User: The target is the flagellar assembly factor FliW from unclassified Eubacteriales: MFIKTKDFKNVEINENDIIKFPQGIYGYEDVKNYVVLNNPDNQWMMHLQSVEDENPRFILLDPFMFIENYLPVLPEGTLELLQAKKHDEINILVVAVIPASVKDITINLKSPVIINFEKKIAAQIILENRDYSVRTRLFPAEKGISERVV

The starting design is a 74-residue minibinder: LPSKETREFVRQVVKLIRRDVKYMFENGIKMKNEEEIEEVAKELKKLLDTRDDLTEGEKEFLLDGYRYKLSELS

Structure prediction before any mutation:
């Protein structure tokens, strides 16, 4: 089937690649069907594209590649929601905002997007960890570093 | 998703960038201009070019992160 995309014009996809978001994504709760499109120039930036329209489109990153000590605690029942038996059956990803300058890139560590690629089901989950922000800089400013502990 | 080995390599590169810039800051090392930043960034480019599992866009993403962090030393 062909879909209209934000970044790649019309793209042919397989219906079996459609990932269901039964609860949608915050701000787009009525949009349930997405596909992951790869960026050939940078495969770390996964394009989560709505099937129904060119918008919404999100960029997903693997936070464990970039953030030291990201320790999300998933709410009870998350594995069941994603039709998973073990944590290695799900992937914890984060929405990124990628403007022109790398200094301004932010990621949402508070509300990861969790995907079971085998079952083609996903959810955006709000973490109750008090230390995570919806706008965490990917490359935070280096200033007054006083947390050095020997 | 990249391989487990690729993800770990990238994670180590990001750690290296942060520690290297922190060391320079603590020792009063400053970047005079963009040309000096590029000279320093060449060492990271050499490391990234040892890999065949990264695209040029992926290497440039990490280099831009390093260049930004170095620019804080101006």
């Amino acid at each position: 089937m062909f879909i209209k995309t934000k970044d790649f014009k019309n793209v042919e996809i397989n219906e079996n690649d459609i990932i269901k978001f039964p609860q949608g994504i915050y701000g787009y709760e009525d949009v349930k069907n997405y596909v992951v499109l790869n960026n050939p120039d940078n495969q770390w930036m996964m394009h989560l594209q709505s099937v129904e329209d060119e918008n919404p489109r999100f960029i997903l990153l693997d936070p464990f590649m970039f953030i030291e000590n990201y320790l999300p605690v998933l709410p009870e029942g998350t594995l069941e929601l994603l039709q998973a038996k073990k944590h290695d059956e799900i992937n914890i990803l984060v929405v990124a905002v990628i403007p022109a300058s790398v200094k301004d890139i932010t990621i949402n560590l508070k509300s990861p997007v969790i995907i079971n690629f085998e079952k083609k089901i996903a959810a955006q989950i709000i973490l109750e960890n008090r230390d995570y922000s919806v706008r965490t800089r990917l490359f935070p400013a280096e200033k007054g570093i006083s947390e050095r502990v020997v | 998703l990249p391989s487990k080995e690729t993800r770990e390599f990238v994670r180590q590169v990001v750690k290296l960038i942060r520690r290297d810039v922190k060391y320079m800051f603590e020792n009063g090392i400053k970047m005079k201009n963009e040309e000096e930043i590029e000279e320093v960034a060449k060492e990271l480019k050499k490391l990234l070019d040892t890999r065949d599992d990264l695209t040029e866009g992926e290497k440039e993403f990490l280099l831009d992160g390093y260049r930004y962090k170095l620019s804080e030393l101006s």

Where do they meet?

Advisor: The binder's first and third helices cover a hydrophobic patch that includes the target's Trp44, Met45, Met65, Phe66 and Phe139, with charged residues around its rim. All structures and outcomes here are computed, with no experimental confirmation.

User: Would you expect Val10Gly to help the binder engage the target?

Advisor: No, it should hinder engagement. Val10, in the first helix, packs against the target's Trp44 and Met65, whereas glycine only grazes Met65. New backbone hydrogen bonds to the target's Asp41 apparently cannot replace that hydrophobic cover, and glycine may also loosen the helix.

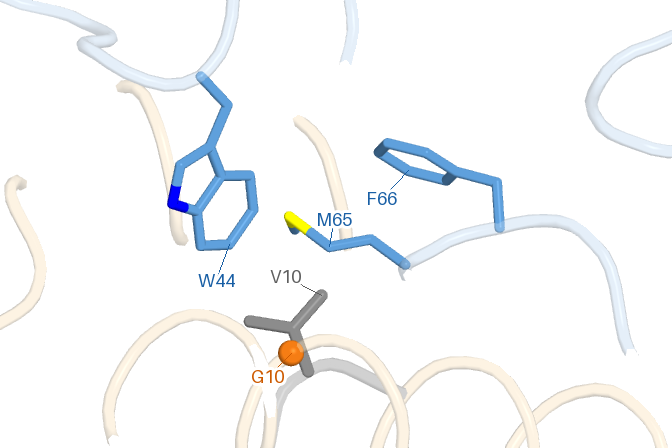
Val10Gly beside the target's Trp44, Met65 and Phe66, with the old side chain gray, the new residue orange and target residues blue. Each close-up shows one of several predicted models, with close polar atoms joined by dashes; the description keeps to bonds found in a majority of the models.

User: Does Arg18Leu help, hurt or make no difference?

Advisor: It is predicted to be neutral. Arg18, further along that helix, hydrogen-bonds to the backbone of the target's Phe66 and Leu138. Leucine cannot, and just brushes the target's Phe139 and Pro140, while the binder's Phe25 gains contact with the target's Glu142. Those hydrogen bonds seem dispensable.

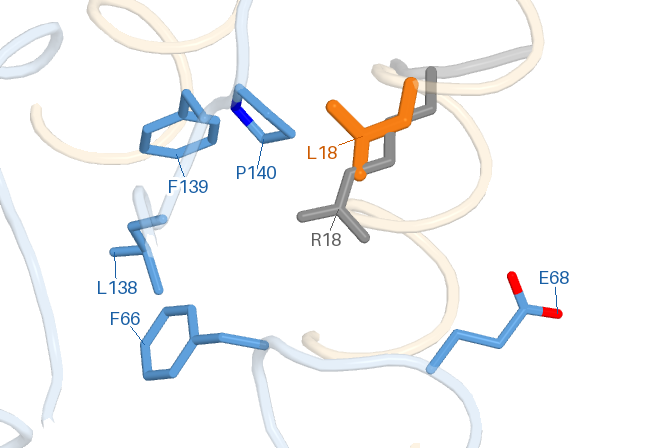
Arg18Leu with the target's Phe66, Leu138, Phe139 and Pro140.

User: True or false: Arg18Asn would boost affinity.

Advisor: True, predicted affinity goes up, and this mutant becomes the working design. Asparagine also gives up the hydrogen bonds and scarcely reaches the target's Glu142. The binder's Phe25 meets Glu142, but it does so in the leucine mutant too, so the contacts leave the gain unexplained.

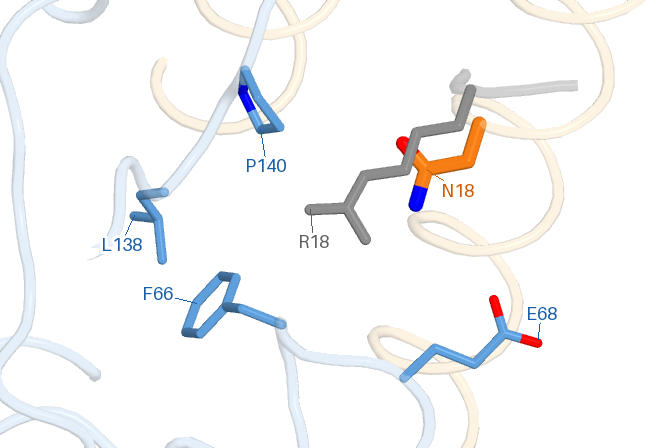
Arg18Asn with the target's Phe66, Glu68, Leu138 and Pro140.

User: If Lys15Ile and Gly65Ala were the only differences from the working design, would binding remain the same?

Advisor: No, it is expected to increase, and both mutations carry forward. Ile15 lies against the target's Glu68, as lysine did. In the third helix, Gly65 hardly touches the target's Val102 and Phe139, whereas alanine packs on Phe139. Its methyl group may fill a gap and steady the helix, but neither mutation can be credited alone.

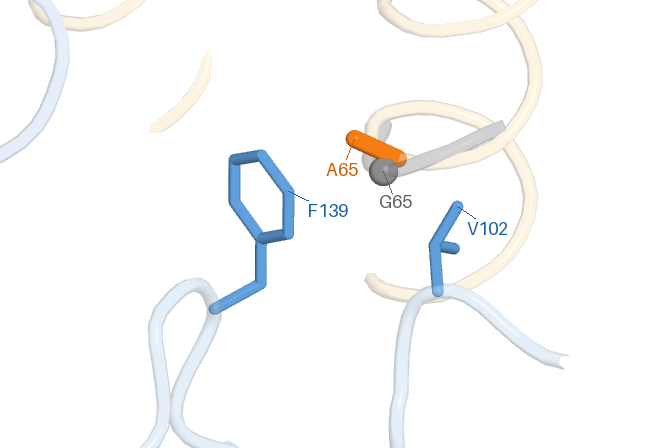
Gly65Ala with the target's Val102 and Phe139.

User: Suppose Glu58Ser is introduced. What happens to binding?

Advisor: Predicted binding decreases. Glu58, in the third helix, rests on the target's Asn42 and Trp44 and hydrogen-bonds to the Gln43 backbone. Serine adds hydrogen bonds to Gln43 and Trp44 but loses Asn42, and the binder's Thr55 trades its bond to the target's Asp41 for one to Gln43. The longer side chain may seat this target loop better.

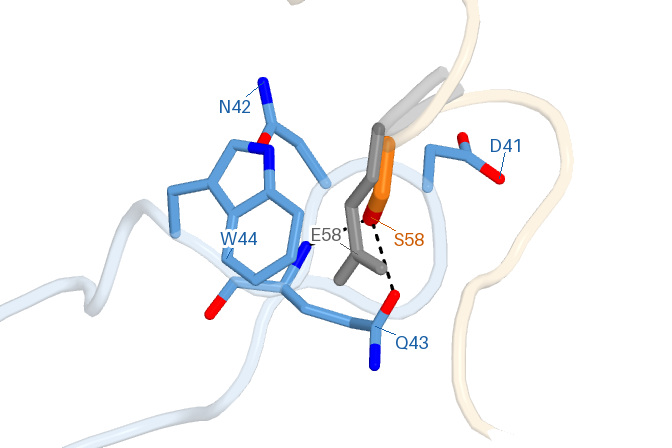
Glu58Ser with the target's Asp41, Asn42, Gln43 and Trp44.

User: Is the Leu62Val mutant worse at binding than the working design?

Advisor: No, it is modelled as equivalent, so leucine stays. Both side chains pack against the target's Trp44, suggesting that a smaller hydrophobic group suffices here.

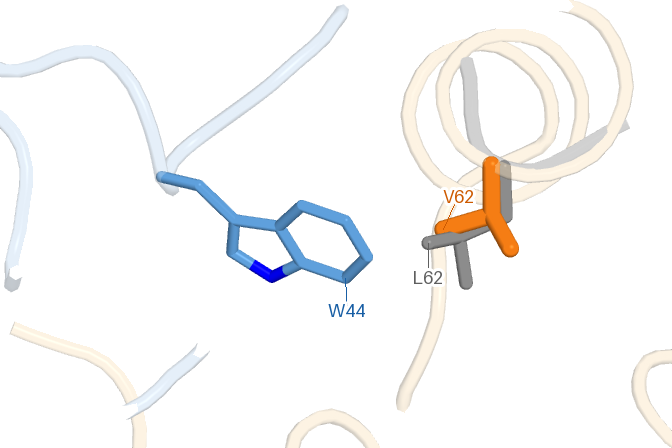
Leu62Val with the target's Trp44.

User: Would you expect Ile15Tyr to improve engagement?

Advisor: No, predicted engagement seems unaffected, and isoleucine remains. Tyrosine leans on the target's Glu68 just as isoleucine does, and its ring finds no additional partner.

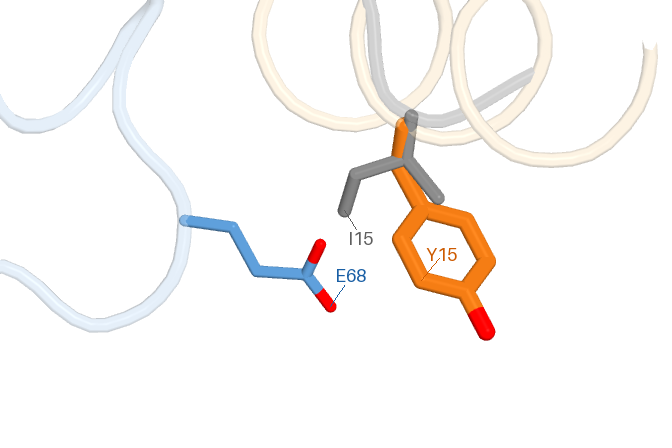
Ile15Tyr with the target's Glu68.

User: How do you rate Phe61Tyr?

Advisor: Neutral in the prediction, so phenylalanine is kept. Phe61 sits centrally, against the target's Trp44, Met45, Phe66, Val102, Ile105 and Phe139. Tyrosine retains only Met45, Val102 and Ile105. Small gains elsewhere may compensate, though the contacts do not clearly explain the tolerance.

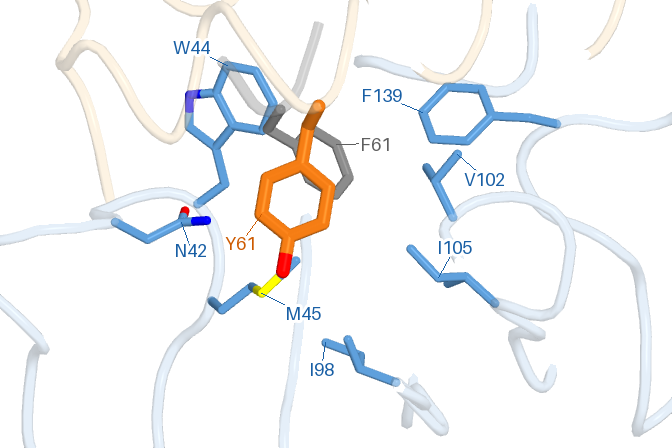
Phe61Tyr with the target's Trp44, Met45, Val102, Ile105 and Phe139.

User: True or false: Arg11Lys would raise affinity.

Advisor: False; computed affinity stays level, and arginine stays. Either residue lays its long side chain against the target's Met65, so the particular charged tip probably matters little.

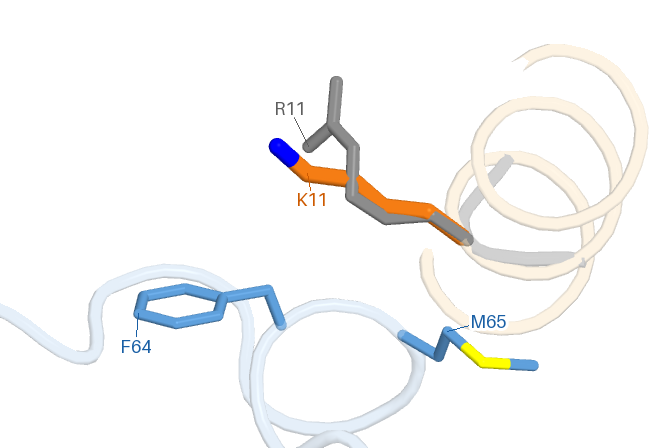
Arg11Lys with the target's Phe64 and Met65.

User: With Ala65Ser as the only change, would binding remain the same?

Advisor: No, it is predicted to decrease. Serine still touches the target's Phe139, so no lost contact accounts for this. A hydroxyl group may be costly to bury against that ring, and serine favors helices less than alanine does.

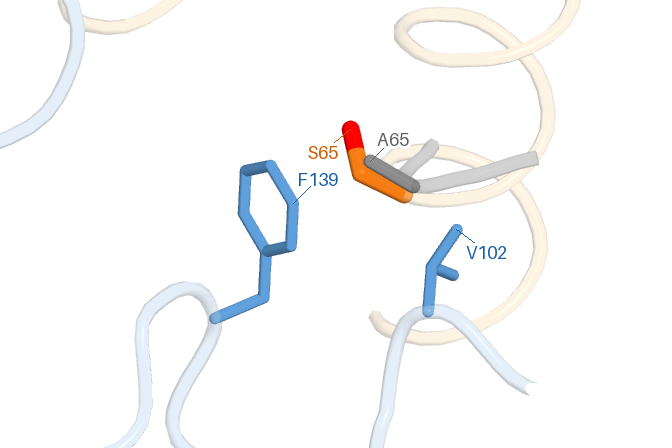
Ala65Ser with the target's Val102 and Phe139.

User: What happens to binding with Glu72Arg?

Advisor: Predicted binding stays put, and the mutation is not kept. Glu72, near the end of the third helix, touches the target's Ala141 and forms a salt bridge with Lys143. Arginine keeps the Ala141 contact and loses the bridge, which therefore seems to contribute little.

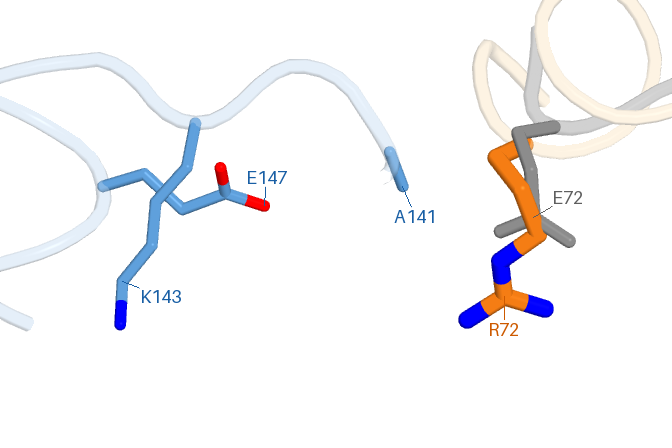
Glu72Arg with the target's Ala141, Lys143 and Glu147.

User: Is the Ala65Arg mutant a poorer binder than the working design?

Advisor: Yes, it is predicted to be far worse. Arginine keeps contact with the target's Phe139 and adds hydrogen bonds to the Phe66 and Leu138 backbone, but the binder's Leu1, Arg11 and Phe25 each lose a contact. Fitting a large, charged group here probably disturbs the surrounding interface.

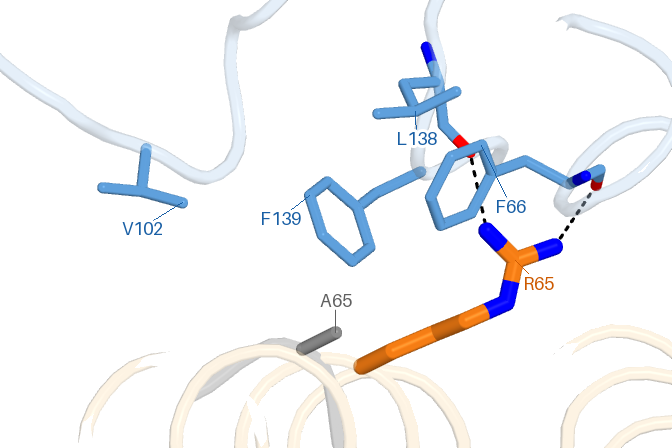
Ala65Arg with the target's Phe66, Val102, Leu138 and Phe139.

User: Would you expect Glu72Leu to help?

Advisor: Yes, it should strengthen binding, and it joins the working design. Leucine gives up the salt bridge to the target's Lys143, keeps Ala141 and reaches Ile145 and Glu147. The binder's Phe25 shifts onto the target's Gly144 and Ile145, while its Val21 meets Glu142. A hydrophobic side chain plausibly helps gather the target's tail against the binder.

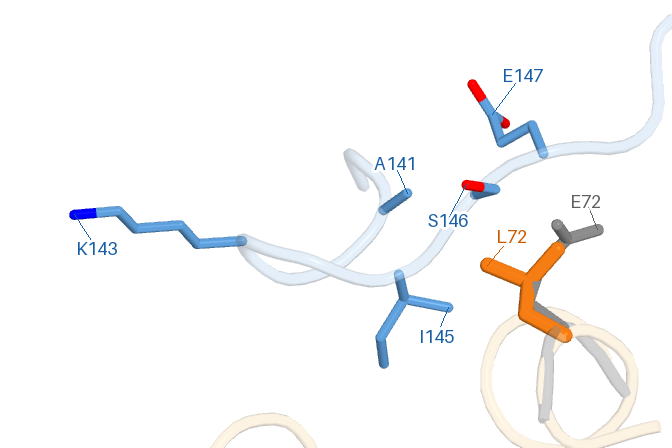
Glu72Leu with the target's Ala141, Lys143, Ile145 and Glu147.

User: How do you rate Asn18Tyr together with Ala65Trp?

Advisor: The pair is predicted to hurt badly. In the working design, Asn18 touches the target's Glu142 and Ala65 its Phe139, but the mutant cannot be placed reliably on the target. Crowding by tryptophan would fit the arginine result at position 65, although Tyr18 could also be responsible.

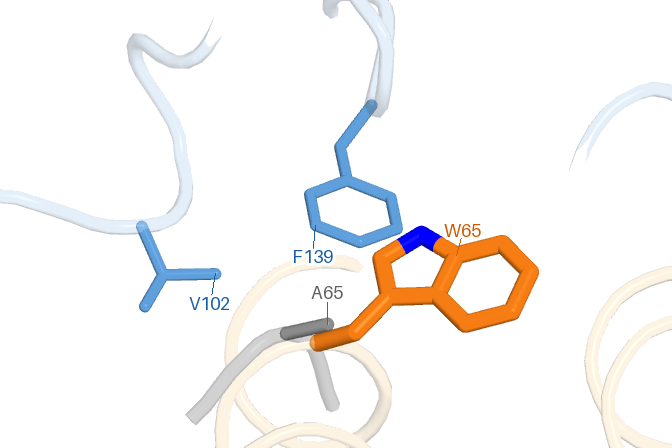
Ala65Trp with the target's Val102 and Phe139.

User: True or false: Val14Phe with Phe61Val would boost affinity.

Advisor: False; predicted affinity falls sharply. Phe14 keeps valine's contact with the target's Phe66 and adds Phe139. Val61 holds only the target's Trp44 and Phe139, losing Met45, Phe66, Val102, Ile105 and Leu138. Hollowing out the center is a likely cause, but the larger residue at 14 may contribute.

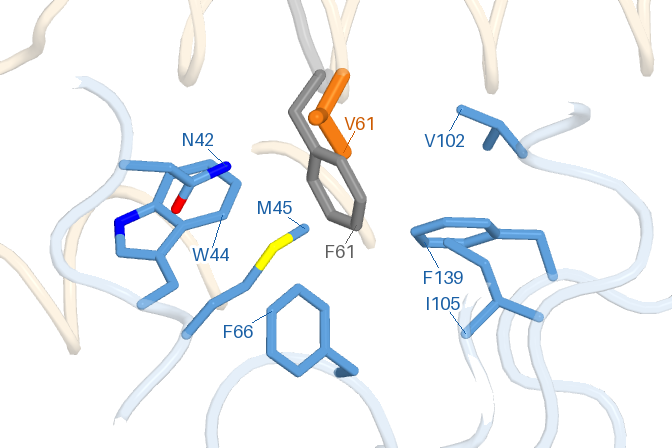
Phe61Val with the target's Trp44, Met45, Phe66, Val102, Ile105 and Phe139.

User: If Val21Ala and Leu62Lys were the only differences, would binding remain the same?

Advisor: No, it is expected to drop steeply, and no trustworthy bound arrangement emerges. Val21 normally packs on the target's Glu142, and Leu62 on its Trp44. Alanine shortens one side chain while lysine brings charge to a hydrophobic contact, and either could be at fault.

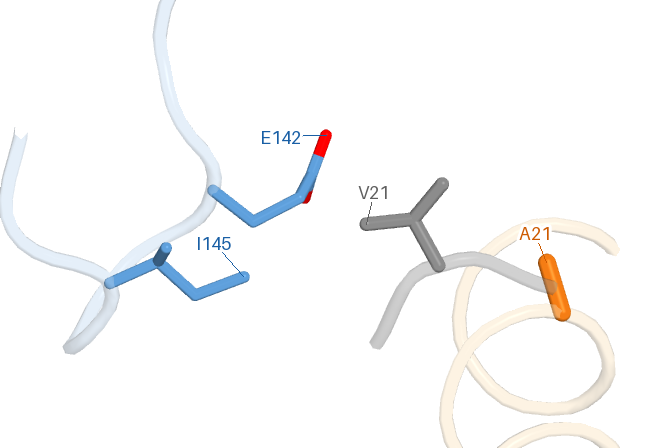
Val21Ala, laid onto the earlier design's pose, with the target's Glu142 and Ile145.

User: Which design comes out best overall?

Advisor: The one carrying Lys15Ile, Arg18Asn, Gly65Ala and Glu72Leu. It is predicted to bind far better than the start, with a confidently modelled interface.

Its sequence is: LPSKETREFVRQVVILINRDVKYMFENGIKMKNEEEIEEVAKELKKLLDTRDDLTEGEKEFLLDAYRYKLSLLS

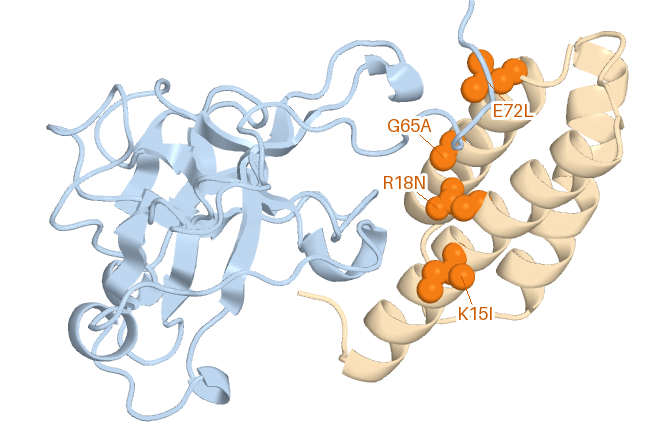
The final complex, with the target pale blue, the binder pale orange and side chains that differ from the start as orange spheres.

User: What does this target want from a binder?

Advisor: The predictions favor hydrophobic cover over the target's Trp44, Met45, Met65, Phe66 and Phe139. On the binder, that means valine at 10, an aromatic ring at 61, leucine or valine at 62, and small, nonpolar alanine at 65. Val14 and Val21 are worth retaining, though each changes only in a double mutant.

Around that center, they favor Glu58 against the target's Asn42 to Trp44 loop, asparagine at 18, and leucine at 72 beside the target's Ile145. Binder positions 11 and 15 tolerate the alternatives tried.

They disfavor glycine at 10, serine at 58, and polar or bulky residues at 65, with the doubled changes also cautioning against shrinking 61 or placing a charge at 62. Extra hydrogen bonds are no guarantee, since several mutants gain them and are still predicted to bind less well.